An aspartate sits on a helix of our target, a CMP/dCMP-type deaminase domain-containing protein, with a tyrosine one turn away and an isoleucine next door. How should a nanobody meet a charge in such greasy company?

The target: MTRRDKANYYLDIAETVAERGTCLRRNFGAIIVKNDQIVSTGYVGAPRGRENCSDLGYCTREKLNIPRGQRYELCRSVHAEMNAIIHASRVDMLGATLYLVGREVSDGSYVQNASPCSMCARLIINAGISTVVVRDTRDAYRVYDVNEAWVEQDESLSGLSNY

The starting nanobody: QVQLVESGGGLVQAGGSLRLSCAASGFTFSESHMAWYRQAPGKEREWVAAIYKGGGRTRYADSVKGRFTISRDNAKNTVYLQMNSLKPEDTAVYYCNVIIFLPGGRLRQYWGQGTQVTVSA

Numbering is sequential along each chain, with no antibody scheme. That aspartate is target Asp12, met by Tyr52, Arg57 and Arg59 of the binder's CDR2 loop, while CDR3 covers target Ile13, Ile38 and Thr41. Every structure and outcome here is computed, with nothing measured in a lab. All mutations are in the binder, and the baseline is the best design so far.

## Positions 50, 52, 97 and 107

With Ala50 to Val, Tyr52 to Ser, Asn97 to Pro and Leu107 to Phe, does the binder become less sticky? Yes, less sticky, the prediction says.

In the baseline, Ala50 and Tyr52 rest against target Tyr9, which Asn97 grazes. Tyr52 also hydrogen-bonds to target Asp12, and Leu107 lies on target Ile38 and Thr41. The mutant cannot be placed reliably, and we cannot blame any one mutation.

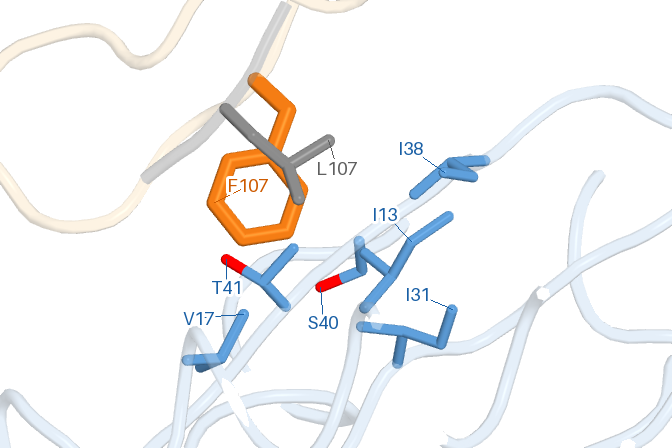
Leu107 to Phe laid onto the baseline pose, old side chain gray and new orange, with target residues including Ile38 and Thr41 in blue. Each close-up shows one of several predicted models, with close polar atoms joined by dashes; the text counts only contacts that most of the models share.

## Positions 52, 55, 101 and 102

What do you think: do Tyr52 to Trp, Gly55 to Pro, Phe101 to Leu and Leu102 to Tyr push predicted affinity up or down? Up.

Trp52 stays against target Asp12, without the tyrosine's hydrogen bond or its contact with target Tyr9. Leu101 keeps target Thr16 and trades Ile13 for Arg20, adding a backbone hydrogen bond there. Tyr102 brushes that arginine, Pro55 makes no lasting contact, and binder Tyr60 gains a backbone hydrogen bond to target Asp5. We cannot divide the credit, and all four enter the baseline.

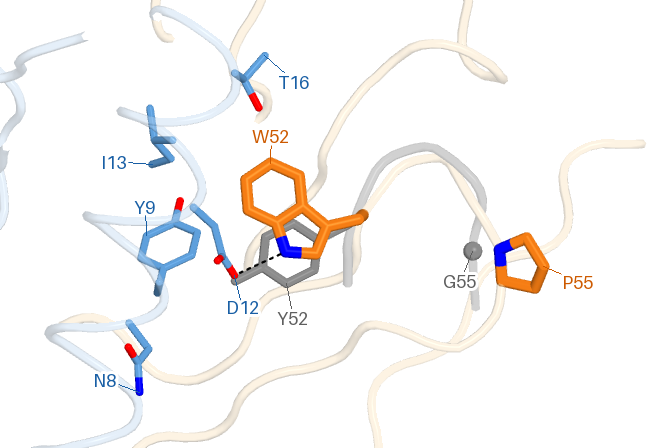
Tyr52 to Trp and Gly55 to Pro, with target Tyr9, Asp12 and Thr16.

## Position 52

Tell me, does Trp52 to His gain or lose affinity? It is predicted to lose a great deal.

The tryptophan leans on target Asp12, whereas histidine yields no trustworthy complex. Perhaps a smaller, more polar ring covers the helix less well than tyrosine or tryptophan does.

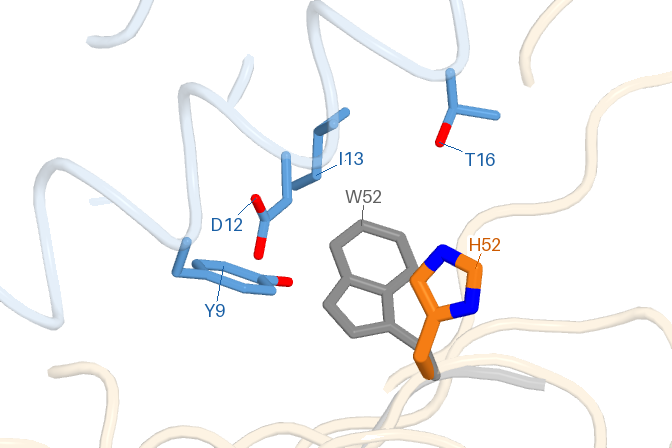
Trp52 to His on the baseline pose, with target Tyr9, Asp12 and Thr16.

## Position 34

Up, down or flat: how does Met34 to Leu affect computed binding? Up.

Neither side chain at this CDR1 position steadily touches the target, and binder Tyr60 loses its bond to target Asp5, so the contacts do not explain the gain. This position usually faces a nanobody's core, where leucine may support the loops better. Leu34 joins the baseline.

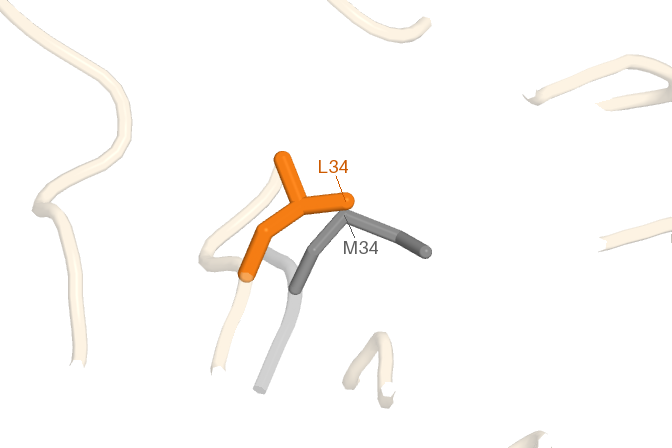
Met34 to Leu, with no target residue near enough to draw.

## Position 57

Would Arg57 to Tyr make a stronger or a weaker candidate? Far weaker, as modelled.

Arg57 forms salt bridges with target Asp12 and Glu15, despite lying near target Arg135 and Arg138. The mutant finds no convincing placement, plausibly because a neutral ring cannot pair with those acids.

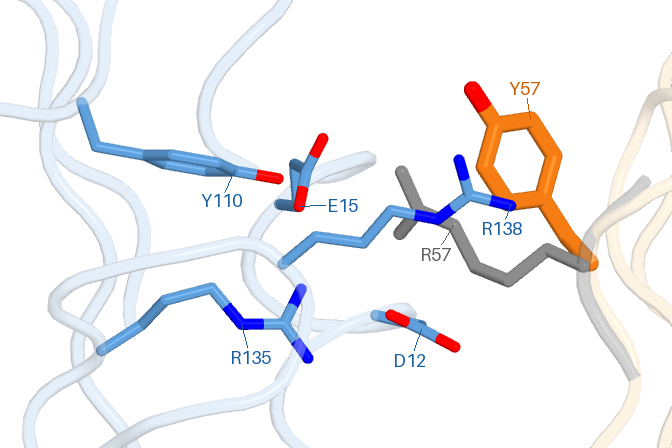
Arg57 to Tyr on the baseline pose, with target Asp12, Glu15 and Arg138.

## Position 54

Does Gly54 to Ser give better predicted affinity than the baseline has? No, much poorer.

Gly54 has no steady target contact, so contacts cannot tell us why the mutant's pose becomes uncertain. Glycine allows backbone angles that other residues resist, and the CDR2 turn may need them.

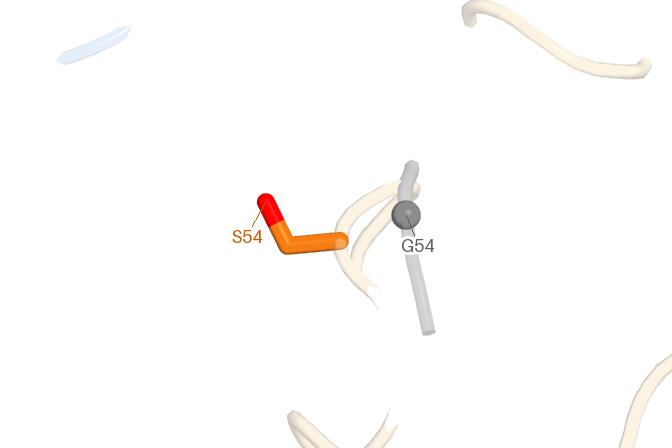
Gly54 to Ser on the baseline pose, with no target residue close enough to show.

## Positions 57, 59, 99 and 109

Take Arg57 to Gln, Arg59 to Glu, Ile99 to Pro and Gln109 to Ala: is the binder less sticky? Yes, it is predicted to be far less so.

Both baseline arginines pair with target Asp12, and Arg59 also with target Asp139. Ile99 nestles against target Ile13 and Ile38, while Gln109 skims target Gln37 and Ile38. No dependable complex remains. Glutamate among acids is a natural suspect, but it is not tested alone.

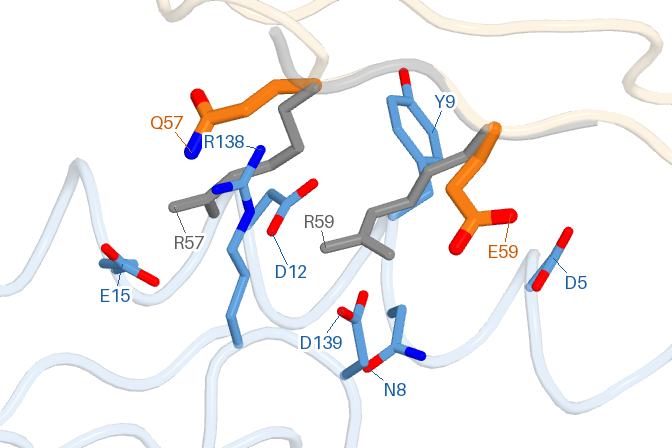
Arg59 to Glu and Arg57 to Gln on the baseline pose, with target Asp12, Glu15 and Asp139.

## Positions 50, 52, 56 and 102

Which way would you say Ala50 to Asn, Trp52 to Ile, Gly56 to Ala and Tyr102 to Gln push modelled affinity? Sharply down.

Asn50 still meets target Tyr9, and Ile52 touches target Tyr9 and Asp12. However, positions 56 and 102 lose their backbone hydrogen bonds to target Arg138 and Arg20, respectively. Binder Gly104 gains one to target Tyr43, and Leu107 reaches target Val17, so new contacts need not mean a better design.

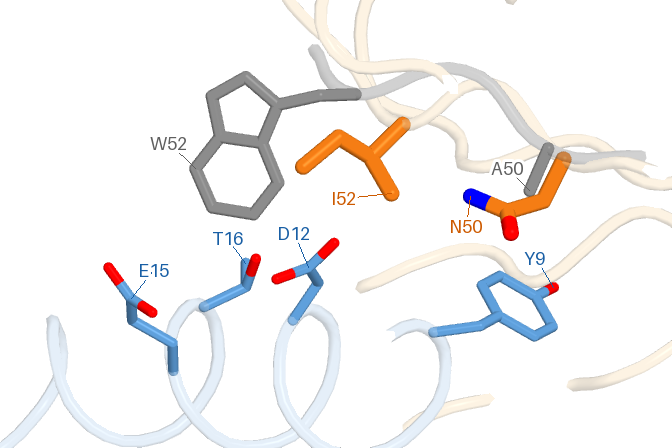
Trp52 to Ile and Ala50 to Asn, with target Tyr9, Asp12, Glu15 and Thr16.

## Position 57 again

Does Arg57 to Asp gain or lose affinity? It loses heavily, by the prediction.

A negative charge replaces the partner of target Asp12 and Glu15, and no clear pose emerges. Repulsion may contribute, but neutral tyrosine also fares badly, so losing the arginine is the simpler inference.

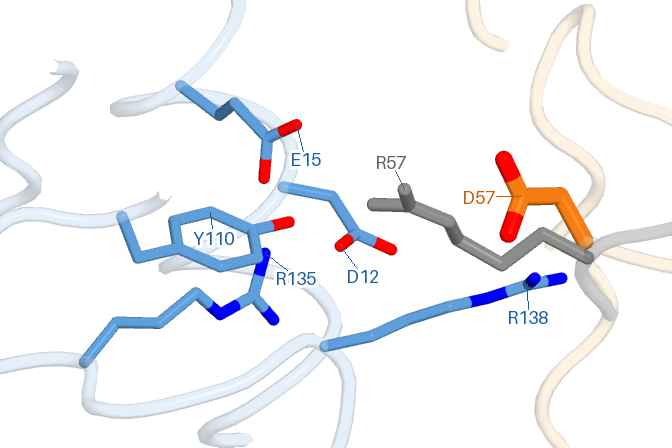
Arg57 to Asp on the baseline pose, with target Asp12, Glu15 and Arg135.

## Positions 57, 59, 103 and 107

Now Arg57 to Val, Arg59 to Thr, Pro103 to Asp and Leu107 to Pro: is predicted binding up, down or flat? Far down.

This removes both arginines facing target Asp12, a proline grazing target Arg20, and the leucine on target Ile38 and Thr41. The resulting pose is unreliable, and several of these losses could be responsible.

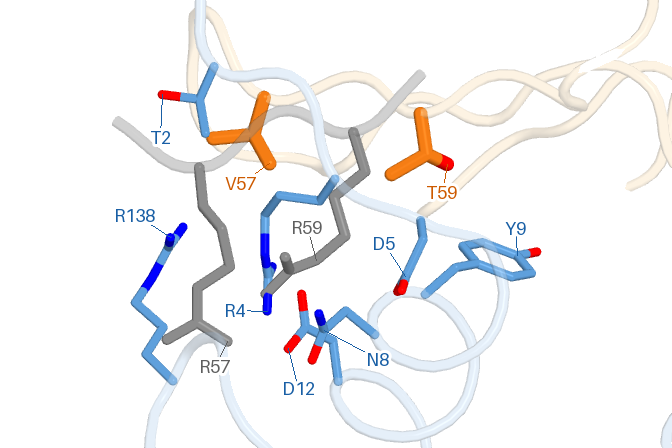
Arg59 to Thr and Arg57 to Val, with target Asn8, Tyr9, Asp12 and Arg138.

## Position 101

Is the Leu101 to Glu mutant a stronger or a weaker candidate? Much weaker, as computed.

Leu101 lies against target Thr16 and Arg20. You might expect glutamate to form a salt bridge, yet no credible complex appears. Since phenylalanine and leucine both fit here, the position seems to favor nonpolar packing.

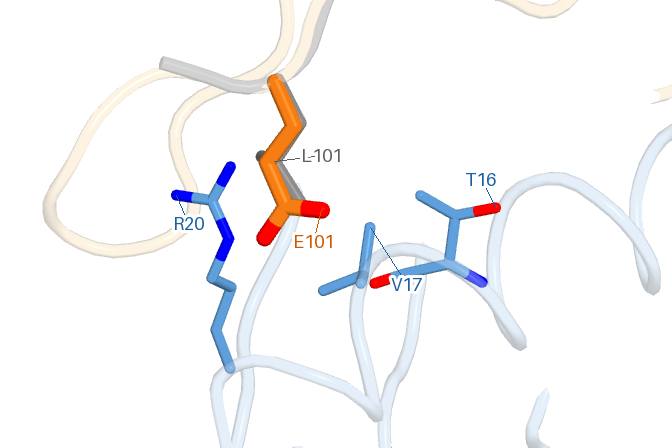
Leu101 to Glu on the baseline pose, with target Thr16, Val17 and Arg20.

## Position 102

Does Tyr102 to Ile improve on the baseline's predicted affinity? No, it is far poorer.

Tyr102 makes a backbone hydrogen bond to target Arg20, and the mutant has no settled placement. That bond alone does not explain a side-chain preference, though isoleucine's branching near the backbone may reshape the loop.

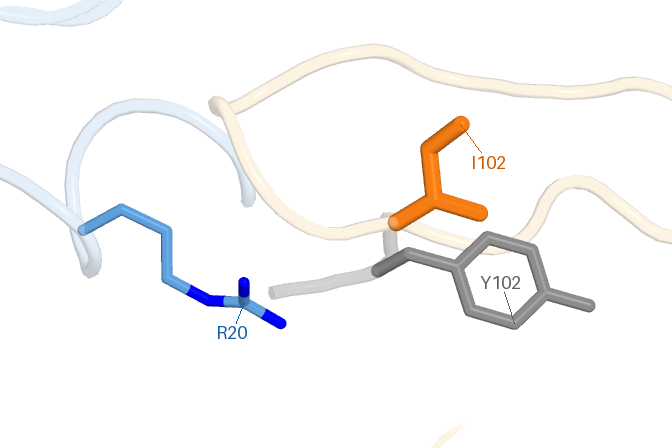
Tyr102 to Ile on the baseline pose, with target Arg20.

## Position 33

With His33 to Ile, does the binder become less sticky? No, it is predicted to be stickier.

His33 hydrogen-bonds to target Thr16, whereas Ile33 only brushes target Tyr9 and Thr16. Elsewhere, binder Trp52 gains contact with target Tyr9, Glu46 meets target Thr2, and Arg45 adds a backbone hydrogen bond to target Lys6, while Leu101 leaves target Thr16. The benefit may come from the whole interface resettling. Ile33 joins the baseline.

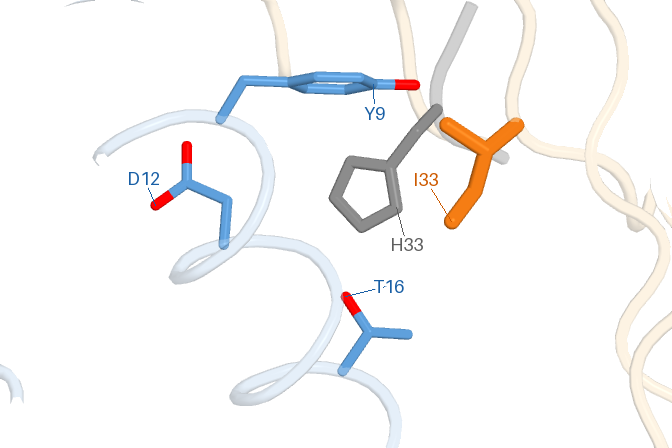
His33 to Ile, with target Tyr9, Asp12 and Thr16.

## Position 107

In your view, does Leu107 to Asn move expected affinity up or down? A long way down.

Leucine covers target Ile38 and Thr41, while asparagine leaves the pose in doubt. The two are similar in size, which suggests that this patch needs a hydrophobic partner.

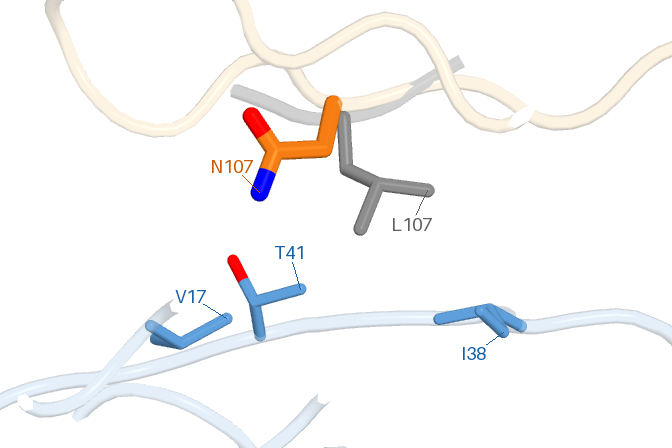
Leu107 to Asn on the baseline pose, with target Val17, Ile38 and Thr41.

## Positions 58, 104, 105 and 109

Do Thr58 to Asn, Gly104 to Asn, Gly105 to Arg and Gln109 to Asp gain or lose affinity? The prediction is a large loss.

Thr58 grazes target Arg138, and Gly104 skims target Arg20 and Tyr43. Gly105 has a backbone hydrogen bond to target Thr41, and Gln109 bonds to the backbone of target Asp36 and Ile38. The mutant cannot be positioned with confidence. Crowding at the glycines or repulsion from target Asp36 might be why, but neither is isolated.

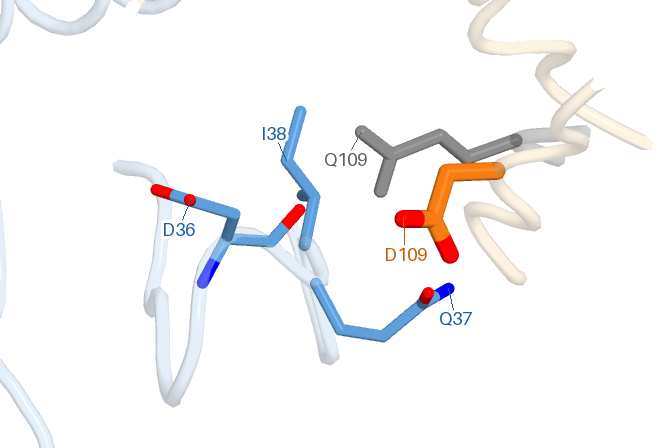
Gln109 to Asp on the baseline pose, with target Asp36, Gln37 and Ile38.

## What does this target want?

The best design carries His33 to Ile, Met34 to Leu, Tyr52 to Trp, Gly55 to Pro, Phe101 to Leu and Leu102 to Tyr. It ranks far above the start, with a confidently predicted interface.

Its sequence: QVQLVESGGGLVQAGGSLRLSCAASGFTFSESILAWYRQAPGKEREWVAAIWKGPGRTRYADSVKGRFTISRDNAKNTVYLQMNSLKPEDTAVYYCNVIILYPGGRLRQYWGQGTQVTVSA

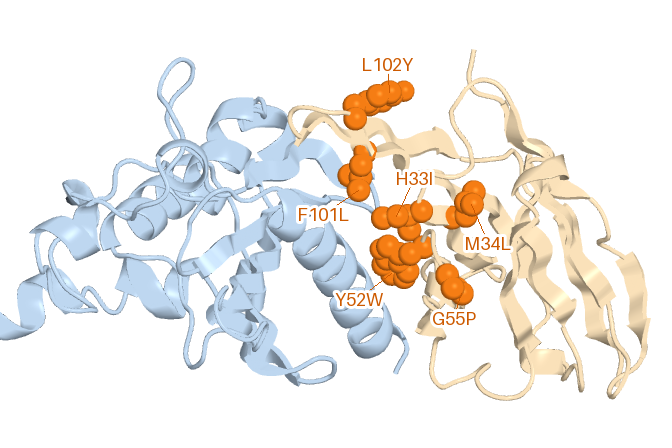
The whole final complex, target pale blue and binder pale orange, with side chains that differ from the start as orange spheres.

Around target Tyr9 and Asp12, the predictions favor a large aromatic at binder position 52, alongside framework Trp47 and a salt-bridging Arg59. They also favor Arg57, although it is not among the final model's steady contacts.

In CDR3, they favor hydrophobic Ile99 and Leu107 over target Ile38, a nonpolar residue at 101, and Tyr102 beside target Arg20, with Gly105 and Gln109 supplying hydrogen bonds. In CDR1, they prefer aliphatic Ile33 and Leu34.

And what should you avoid? The predictions disfavor stripping positive charge from CDR2, shrinking the ring at 52, putting polar side chains at 101 or 107, and assuming that a residue without contacts, such as Gly54, is free to change.